Engineer: The target is an SNase-like nuclease from Acaryochloris: MGCDPPSSTITNDVAPANTTPAEVLSTGDGDTLKVRSKDGTSSKIRIGCIDAPESSQEYGPEAGQRLKALLPSGITIELWEITTDQYGRTVAEIYSEGKSVGLQLVQEGYAVVYHRYLEGCSATADQYIAAEEEARSQKLNFWSQSNPEMPWDFRRSR

The starting design is a 67-residue minibinder: MVKFTEEQIRKQFKKRYGMSKEEFKEFMKGFKEYMKSDDDELWDKYFNAMDDIIADIFEEMKKKKKQ

Predicted complex (target, then binder):
Amino acid sequence: MGCDPPSSTITNDVAPANTTPAEVLSTGDGDTLKVRSKDGTSSKIRIGCIDAPESSQEYGPEAGQRLKALLPSGITIELWEITTDQYGRTVAEIYSEGKSVGLQLVQEGYAVVYHRYLEGCSATADQYIAAEEEARSQKLNFWSQSNPEMPWDFRRSR
Amino acid sequence: MVKFTEEQIRKQFKKRYGMSKEEFKEFMKGFKEYMKSDDDELWDKYFNAMDDIIADIFEEMKKKKKQ
């Protein structure tokens, strides 16, 4: 008897209109990647709405490995841009083959919801919240820890 | 595109982390060099650290708007 995959029966993971295609160059930790746009410009992307454990944090390397597996170098993804700051940091939701990568990481317990940015994700915010509750109830990955430290708390203490 | 002055960012680093002006100048020098580089290994130090600062500024702007 195997474990069931996370449920997707309630949600439709279709990329929104007006996304921007980009080629994956590399992934960083579990919520960061570098892409190349059609004009040849590279940029560093923060996956919006979620927060993955830091690379030095428990489950950080596992989250990074999962993102790398989902986003192999050379594939084309769709970016739903939430914001870009004056330093070139782009925060975006990422879609691969029409499916939200950030939501998948939350469903699998490799990332948590970053509530401070949910307003930019309002069209999908309920999906993120539900996915996190399901992953937590199933004690998946990050949630298998007895007292998990949230990534934003880890950053503050370090 | 939302723009913050470097002084707004400095004040937030001071508020959140107690960072001095000298430490902030050094951090921002490294941050700007990192953002131009192909280096992927300093995500935690530079890229991710800015996330909480930007969120703090947005939250403060919302509070002022409500008053």

Where does it sit?

Analyst: Its third helix lies across target strands bearing Thr32, Lys44, Arg46 and Arg89, and reaches Arg116 and Tyr117. Its first two helices meet the target's Tyr87 loop. Every structure and binding outcome here is a prediction, and none is measured.

Engineer: That design is our baseline. What about p.Met50Asn, where the third-helix methionine rests against target Arg89?

Analyst: It is computed to be unfavorable. The mutant has no reliable pose, so lost nonpolar contact is only a possible explanation.

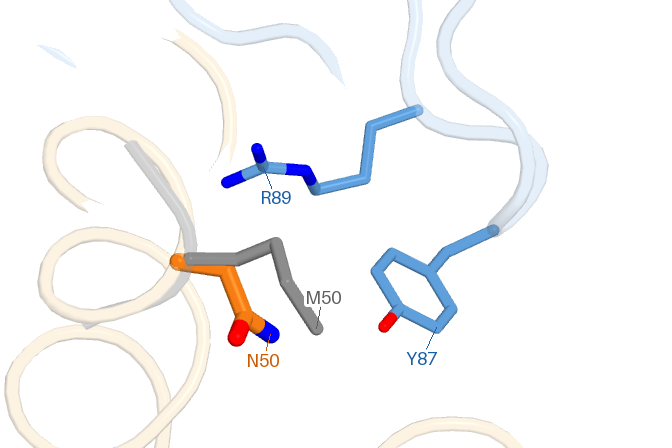
Binder p.Met50Asn near target Tyr87 and Arg89, with the old side chain gray, the new one orange and target residues blue. Each close-up shows one of several predicted models, with close polar atoms joined by dashes; the discussion ignores those that don't recur across predictions.

Engineer: And p.Lys3Val, at a tail residue that grazes target Gln86?

Analyst: That is predicted to boost binding, and it joins the baseline. Valine settles against Gln86, perhaps because a compact side chain fits more steadily than flexible lysine.

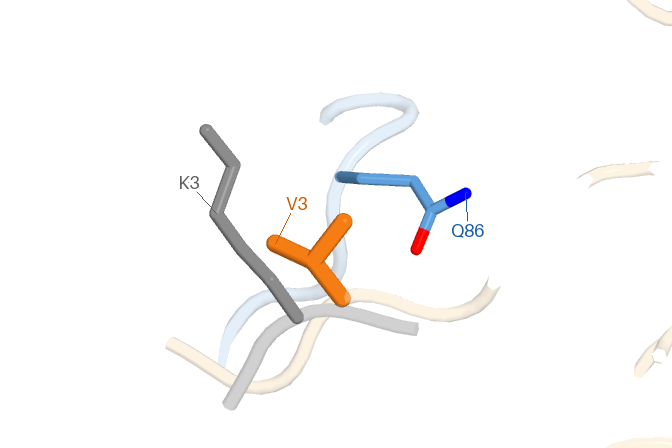
Binder p.Lys3Val beside target Gln86.

Engineer: Next come p.Asn48Lys and p.Ala55Leu in the third helix. Asn48 hydrogen-bonds to target Asp29 and Glu54, while Ala55 touches target Arg116.

Analyst: The predicted effect is positive, and both are kept. Lys48 forms salt bridges with the target's acidic cluster of Asp29, Asp31, Asp51 and Glu54, despite Arg46 and Arg155 nearby. Leu55 spreads across target Tyr114, Arg116 and Tyr117. Charge matching, added packing or both could be responsible.

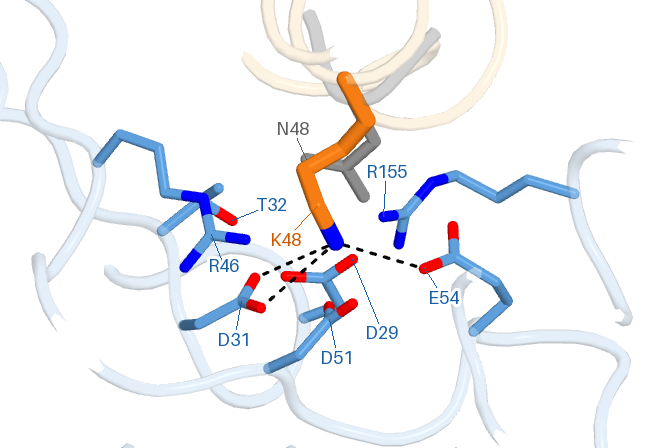
Binder p.Asn48Lys among target Asp29, Asp31, Asp51 and Glu54.

Engineer: What of p.Asp38Leu with p.Leu55Arg? Loop residue Asp38 has a backbone hydrogen bond to target Lys34, and Leu55 covers that tyrosine patch.

Analyst: The pair is predicted to be very harmful, leaving no trustworthy pose. Arginine might be repelled by target Arg116, but either substitution could be at fault.

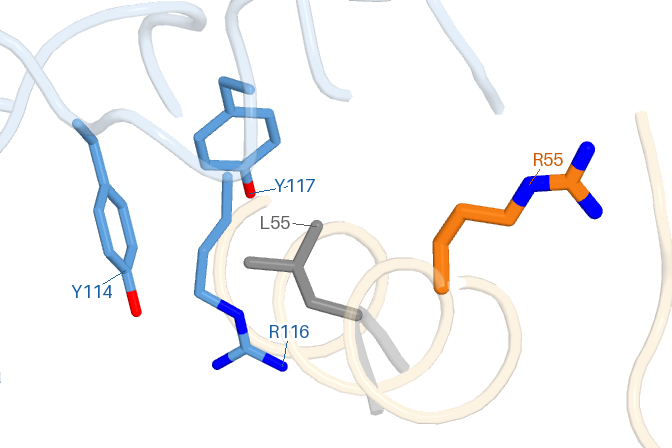
Binder p.Leu55Arg laid onto the earlier pose, near target Tyr114, Arg116 and Tyr117.

Engineer: In the tail, consider p.Met1Ser and p.Val2Gln. Met1 touches target Asp85 and Gln86, while Val2 touches Thr83 and pairs its backbone with Thr84 and Gln86.

Analyst: They are predicted to be harmless, without a gain, so the baseline stands. Ser1 loses steady contact, Gln2 only brushes Gln86, and Val3 comes away too. These tail contacts appear dispensable.

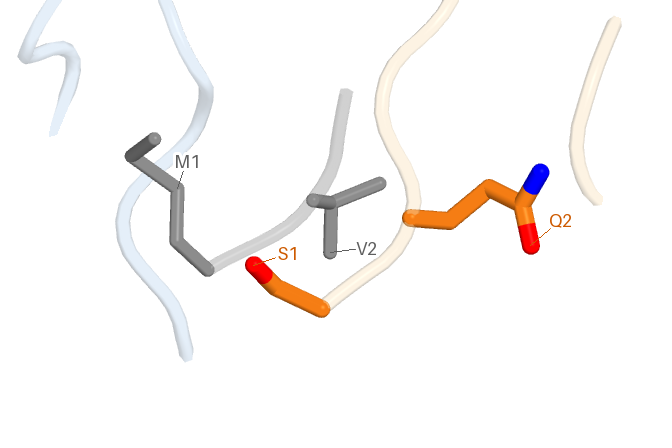
Binder p.Val2Gln and p.Met1Ser, with the old binder laid onto the new pose and no target residue close enough to draw.

Engineer: How about p.Asp51Met? The binder's Asp51, mid-helix, has salt bridges to target Arg46 and Arg89 and a hydrogen bond to Tyr117.

Analyst: It is computed to be strongly unfavorable. Methionine merely leans on Arg89, and those polar bonds vanish. The neighboring arginines probably need a negative partner.

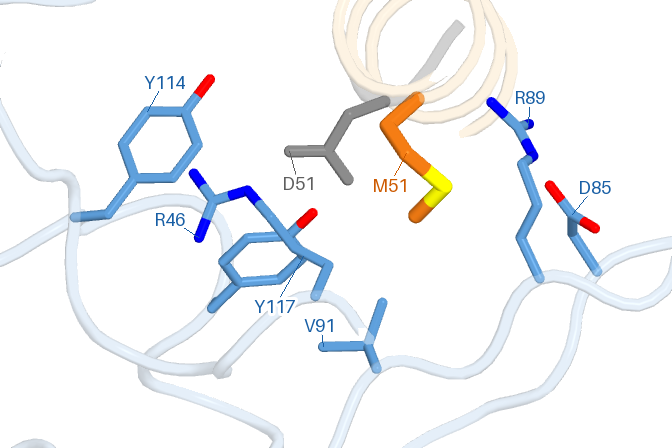
Binder p.Asp51Met near target Arg46, Arg89 and Tyr117.

Engineer: Then p.Met35Asp, in the second helix, where methionine lies against target Lys44 and Arg89?

Analyst: This is predicted to diminish binding, even though aspartate forms salt bridges with both. Binder Lys32 also leaves target Tyr87. Perhaps the new ion pairs cannot repay the cost of stripping water from the charges and giving up methionine's packing.

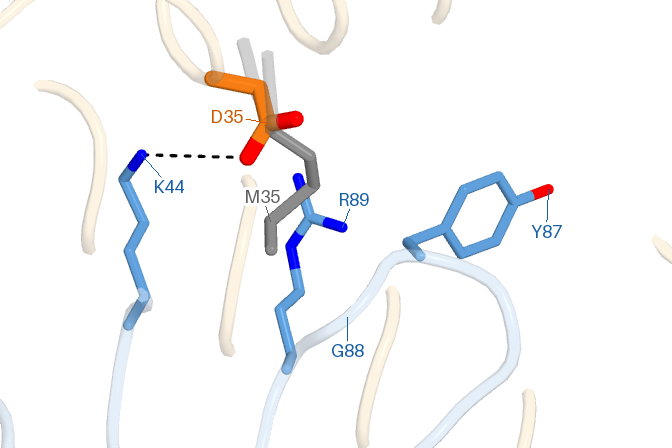
Binder p.Met35Asp near target Lys44 and Arg89.

Engineer: Take p.Asp52Trp with p.Lys62His, both in the third helix. Asp52 bonds to target Tyr114, Arg116 and Arg155, and Lys62 pairs with target Glu119.

Analyst: The predicted effect is neutral, and neither is kept. The pose shifts, with Trp52 meeting target Glu54 and Arg155, and His62 hydrogen-bonding to Arg116. The new contacts may offset the lost salt bridges.

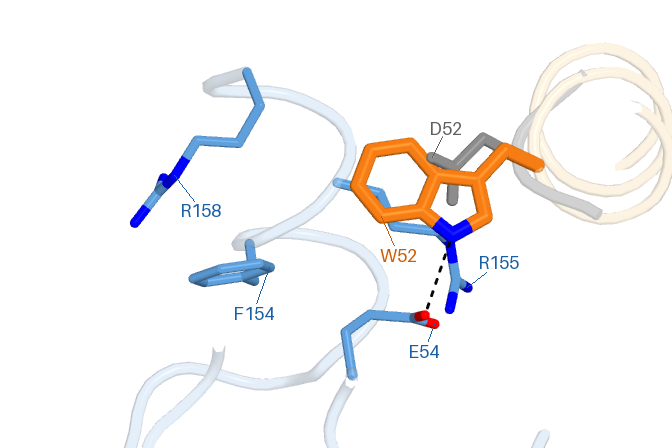
Binder p.Asp52Trp near target Glu54 and Arg155, with the old binder laid onto the new pose.

Engineer: What about p.Val2Ile with p.Leu55Lys? Val2 pairs with the target's backbone, and Leu55 contacts target Tyr114, Arg116 and Tyr117.

Analyst: Here the predicted effect is sharply negative. Ile2 hardly reaches Gln86, and Lys55 loses Tyr117 while placing a positive charge beside Arg116. Loosening the tail costs little in the earlier mutant, so position 55 is the likelier cause.

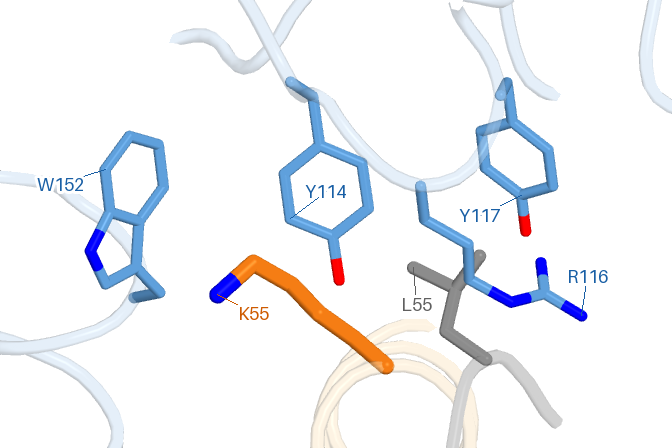
Binder p.Leu55Lys near target Tyr114, Arg116 and Tyr117.

Engineer: And p.Asp38Asn with p.Asp56Glu? Asp38 bonds through its backbone to target Lys34, and third-helix Asp56 pairs with target Arg116.

Analyst: This mutant is computed to be unfavorable. Asn38 keeps its bond and Glu56 adds a salt bridge to target Arg156, but binder Asp44 loses its hydrogen bonds to target Ser55. That loss, or removing a negative charge near Lys34, may matter.

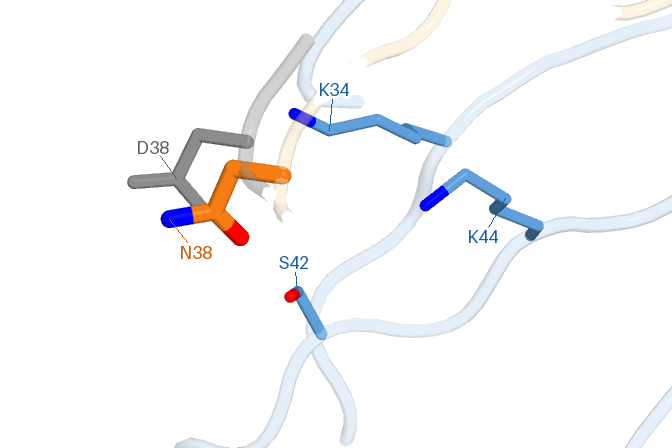
Binder p.Asp38Asn near target Lys34 and Lys44.

Engineer: Now p.Tyr34Phe with p.Ala49Pro. Second-helix Tyr34 touches target Lys44 and bonds to it through the backbone, while third-helix Ala49 has no lasting target contact.

Analyst: Together they are predicted to be helpful, and both enter the baseline. Phe34 retains the Lys44 contacts, and Pro49 stays off the target. Binder Asp38 gains a salt bridge to target Lys34, but other contacts disappear, so the reason is unclear, especially as proline usually strains a helix.

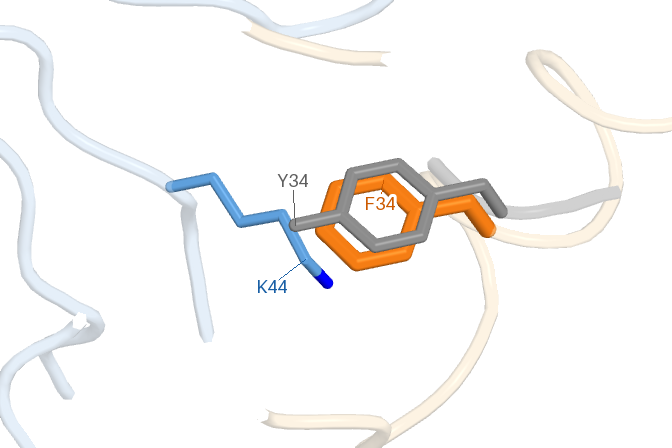
Binder p.Tyr34Phe beside target Lys44.

Engineer: What happens with p.Asp40Trp and p.Leu55Phe? Loop residue Asp40 bonds to target Ser26 and Lys34, and Leu55 occupies the tyrosine patch.

Analyst: They are predicted to diminish binding greatly. Trp40 covers the target from Thr27 to Lys34 but forfeits those polar bonds. Phe55 touches target Val91 and Tyr117, leaving Tyr114 and Arg116. Either bulky ring could be upsetting the fit.

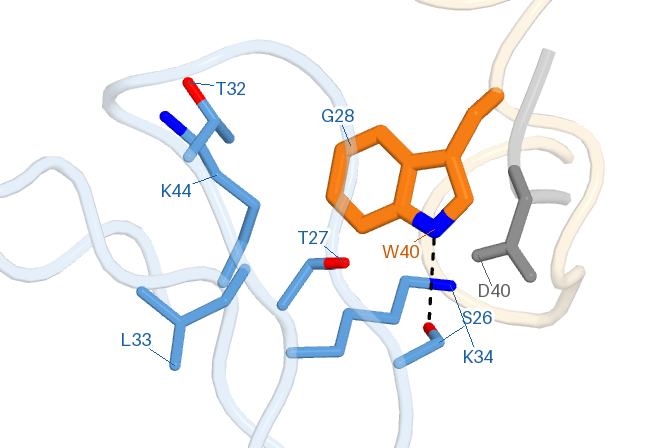
Binder p.Asp40Trp near target Ser26, Gly28, Thr32 and Lys34.

Engineer: Consider p.Trp43Tyr with p.Lys65Ala, at opposite ends of the third helix. Trp43 lies on target Gly28, Thr32, Leu33 and Lys44, and Lys65 makes no stable contact.

Analyst: The pair is computed to be favorable and is carried forward. Tyr43 keeps all but Leu33, and Ala65 remains clear of the target. A smaller ring may sit more comfortably, though the contacts show no obvious gain and alanine could contribute.

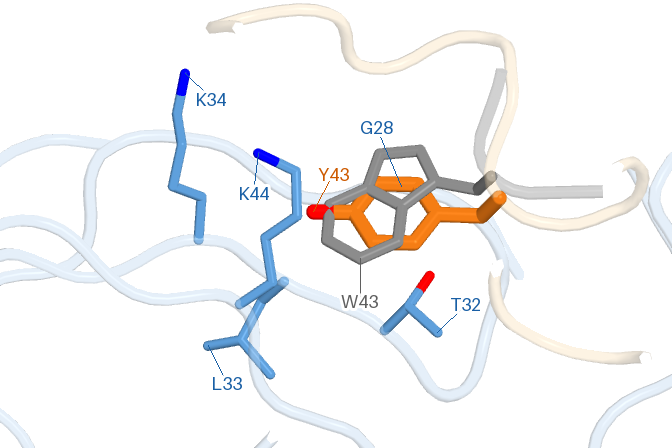
Binder p.Trp43Tyr near target Gly28, Thr32, Leu33 and Lys44.

Engineer: And p.Asp39Gly with p.Tyr43Asn? Loop residue Asp39 just skims target Lys44, while Tyr43 covers Gly28, Thr32 and Lys44.

Analyst: The predicted effect is negative. Gly39 gains a backbone bond to Lys44 as Phe34 loses its own. Asn43 hydrogen-bonds to Thr32 but reaches nothing else. Lost ring packing is a plausible cause, as is a floppier loop.

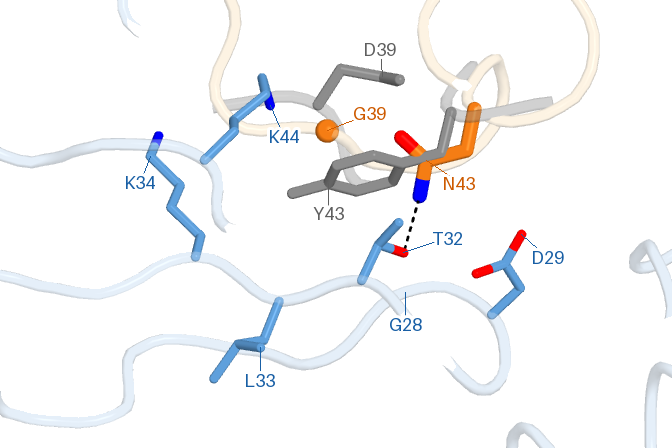
Binder p.Tyr43Asn and p.Asp39Gly near target Gly28, Thr32 and Lys44.

Engineer: How do p.Phe34Tyr and p.Asp40Thr fare? Phe34 touches and backbone-bonds to target Lys44, and Asp40 hydrogen-bonds to target Ser26.

Analyst: They are predicted to be severely harmful. Tyr34 still touches Lys44 but lacks the bond, and Thr40 scarcely meets Ser26 and Thr27. This edge of the interface probably loosens, though the blame cannot be divided.

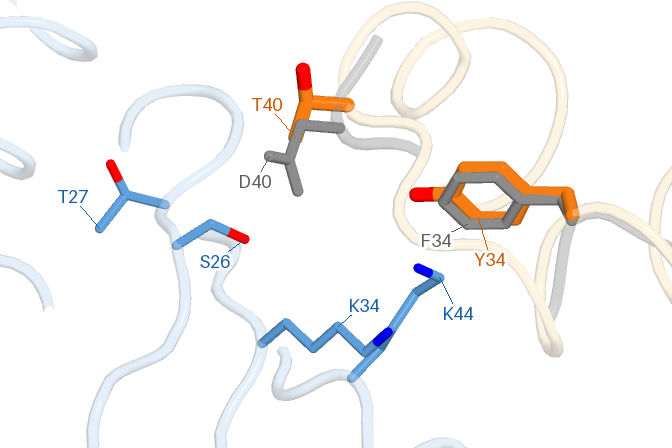
Binder p.Asp40Thr and p.Phe34Tyr near target Ser26, Thr27 and Lys44.

Engineer: What about p.Val3Ile with p.Asp51Leu? Val3 rests on target Gln86, and binder Asp51 engages target Arg46, Arg89 and Tyr117.

Analyst: This is computed to be highly unfavorable, and no dependable pose emerges. Given the methionine mutant at 51, losing that negative charge is the likelier reason.

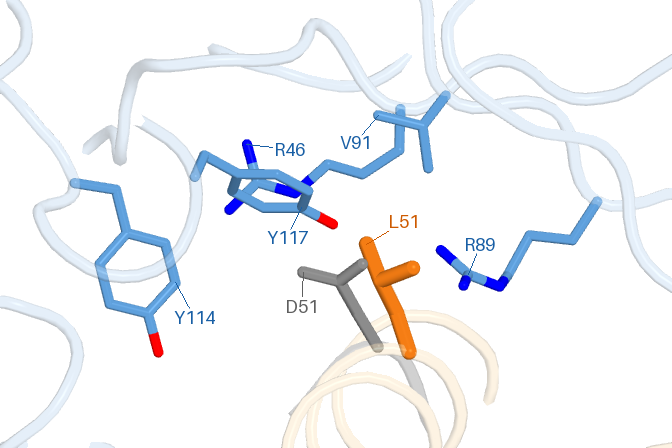
Binder p.Asp51Leu laid onto the earlier pose, near target Arg46, Arg89 and Tyr117.

Engineer: Suppose p.Phe34Tyr comes with p.Phe47Tyr. Phe34 holds target Lys44, while third-helix Phe47 nestles among target Thr32, Lys44, Ile45, Arg46 and Arg89.

Analyst: The predicted effect is strongly negative. Tyr34 again lacks the backbone bond. Tyr47 hydrogen-bonds to the backbone of target Thr90 but leaves Thr32, Lys44 and Ile45. Its hydroxyl may pull the ring out of place, although Tyr34 could also explain the drop.

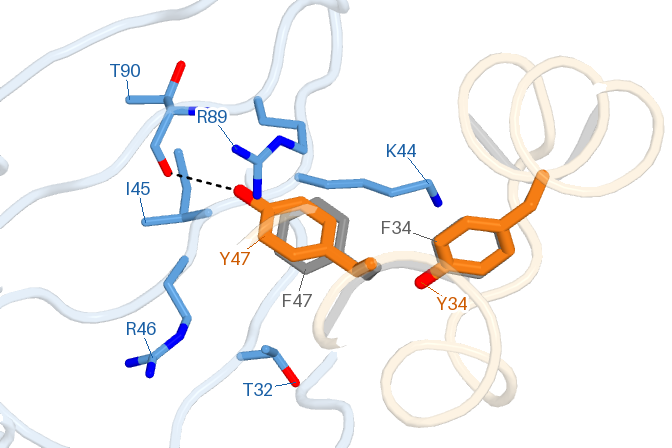
Binder p.Phe47Tyr and p.Phe34Tyr near target Lys44, Arg46, Arg89 and Thr90.

Engineer: And p.Phe34Met alone, at that same contact with target Lys44?

Analyst: It is predicted to diminish binding substantially. Methionine touches Lys44 without the backbone bond. Phenylalanine's rigid ring may help position the binder's main chain, which tyrosine manages in the starting design but not in these later mutants.

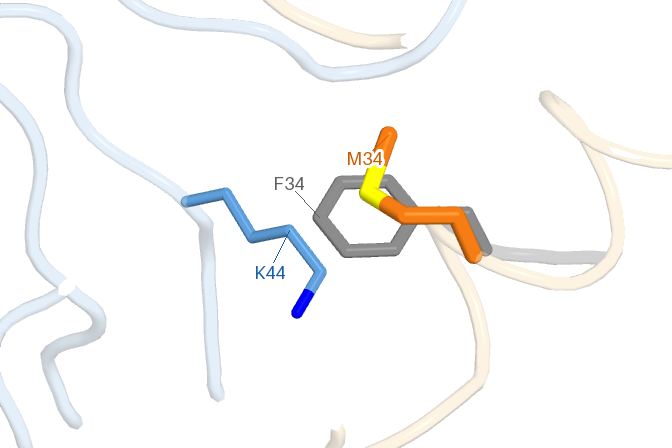
Binder p.Phe34Met beside target Lys44.

Engineer: What of p.Tyr43Leu with p.Leu55Met? Tyr43 spans target Gly28, Thr32 and Lys44, and Leu55 spans target Tyr114, Arg116 and Tyr117.

Analyst: They are predicted to be very harmful. Leu43 retains only Thr32. Met55 touches and backbone-bonds to Arg116 but leaves both tyrosines, and binder Asp52 loses its Arg116 salt bridge. Thinner packing at either site could account for it.

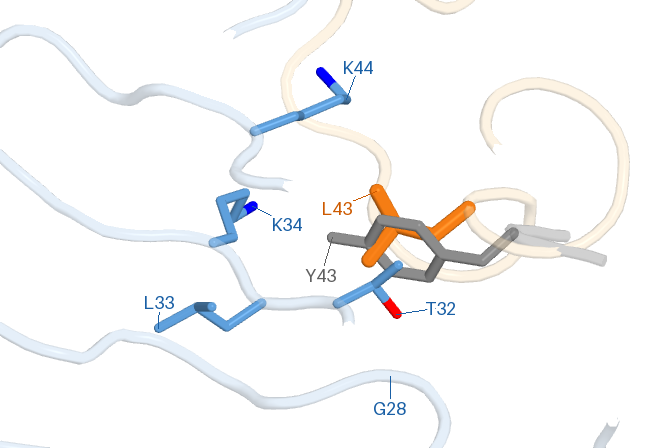
Binder p.Tyr43Leu near target Gly28, Thr32 and Lys44.

Engineer: Which design comes out best?

Analyst: The one carrying p.Lys3Val, p.Tyr34Phe, p.Trp43Tyr, p.Asn48Lys, p.Ala49Pro, p.Ala55Leu and p.Lys65Ala. It is computed to be far more favorable than the start, with a confidently predicted interface.

Its sequence is: MVVFTEEQIRKQFKKRYGMSKEEFKEFMKGFKEFMKSDDDELYDKYFKPMDDIILDIFEEMKKKAKQ

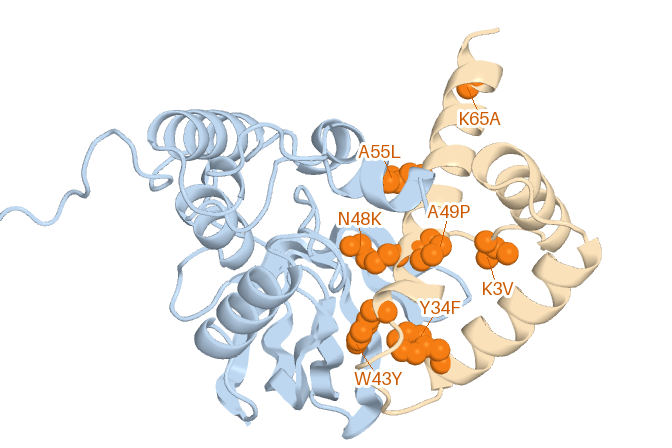
The final complex, with the target pale blue, the binder pale orange and side chains that differ from the start as orange spheres.

Engineer: So what does this target want from a binder?

Analyst: The predictions favor a third helix that matches the local charges: Asp51 against target Arg46 and Arg89, and Lys48 in the acidic cluster around target Asp29 and Glu54. Around these, they favor an aromatic ring at binder position 43, Phe47 over the strands, and Leu55 against target Tyr114 and Tyr117, though the evidence for 43, 47, 48 and 55 comes from paired substitutions.

Single substitutions support Asp51, Phe34 and Met35 at target Lys44, Met50, and Val3 at target Gln86. The binder's first two residues and the salt bridges at 52 and 62 look more negotiable.

The predictions argue against nonpolar residues at 51 and small polar ones at 35 or 50. More tentatively, they discourage positive charge at 55, losing the ring at 43, and replacing the loop aspartates at 38 and 40. An extra salt bridge or a larger side chain does not by itself improve predicted binding.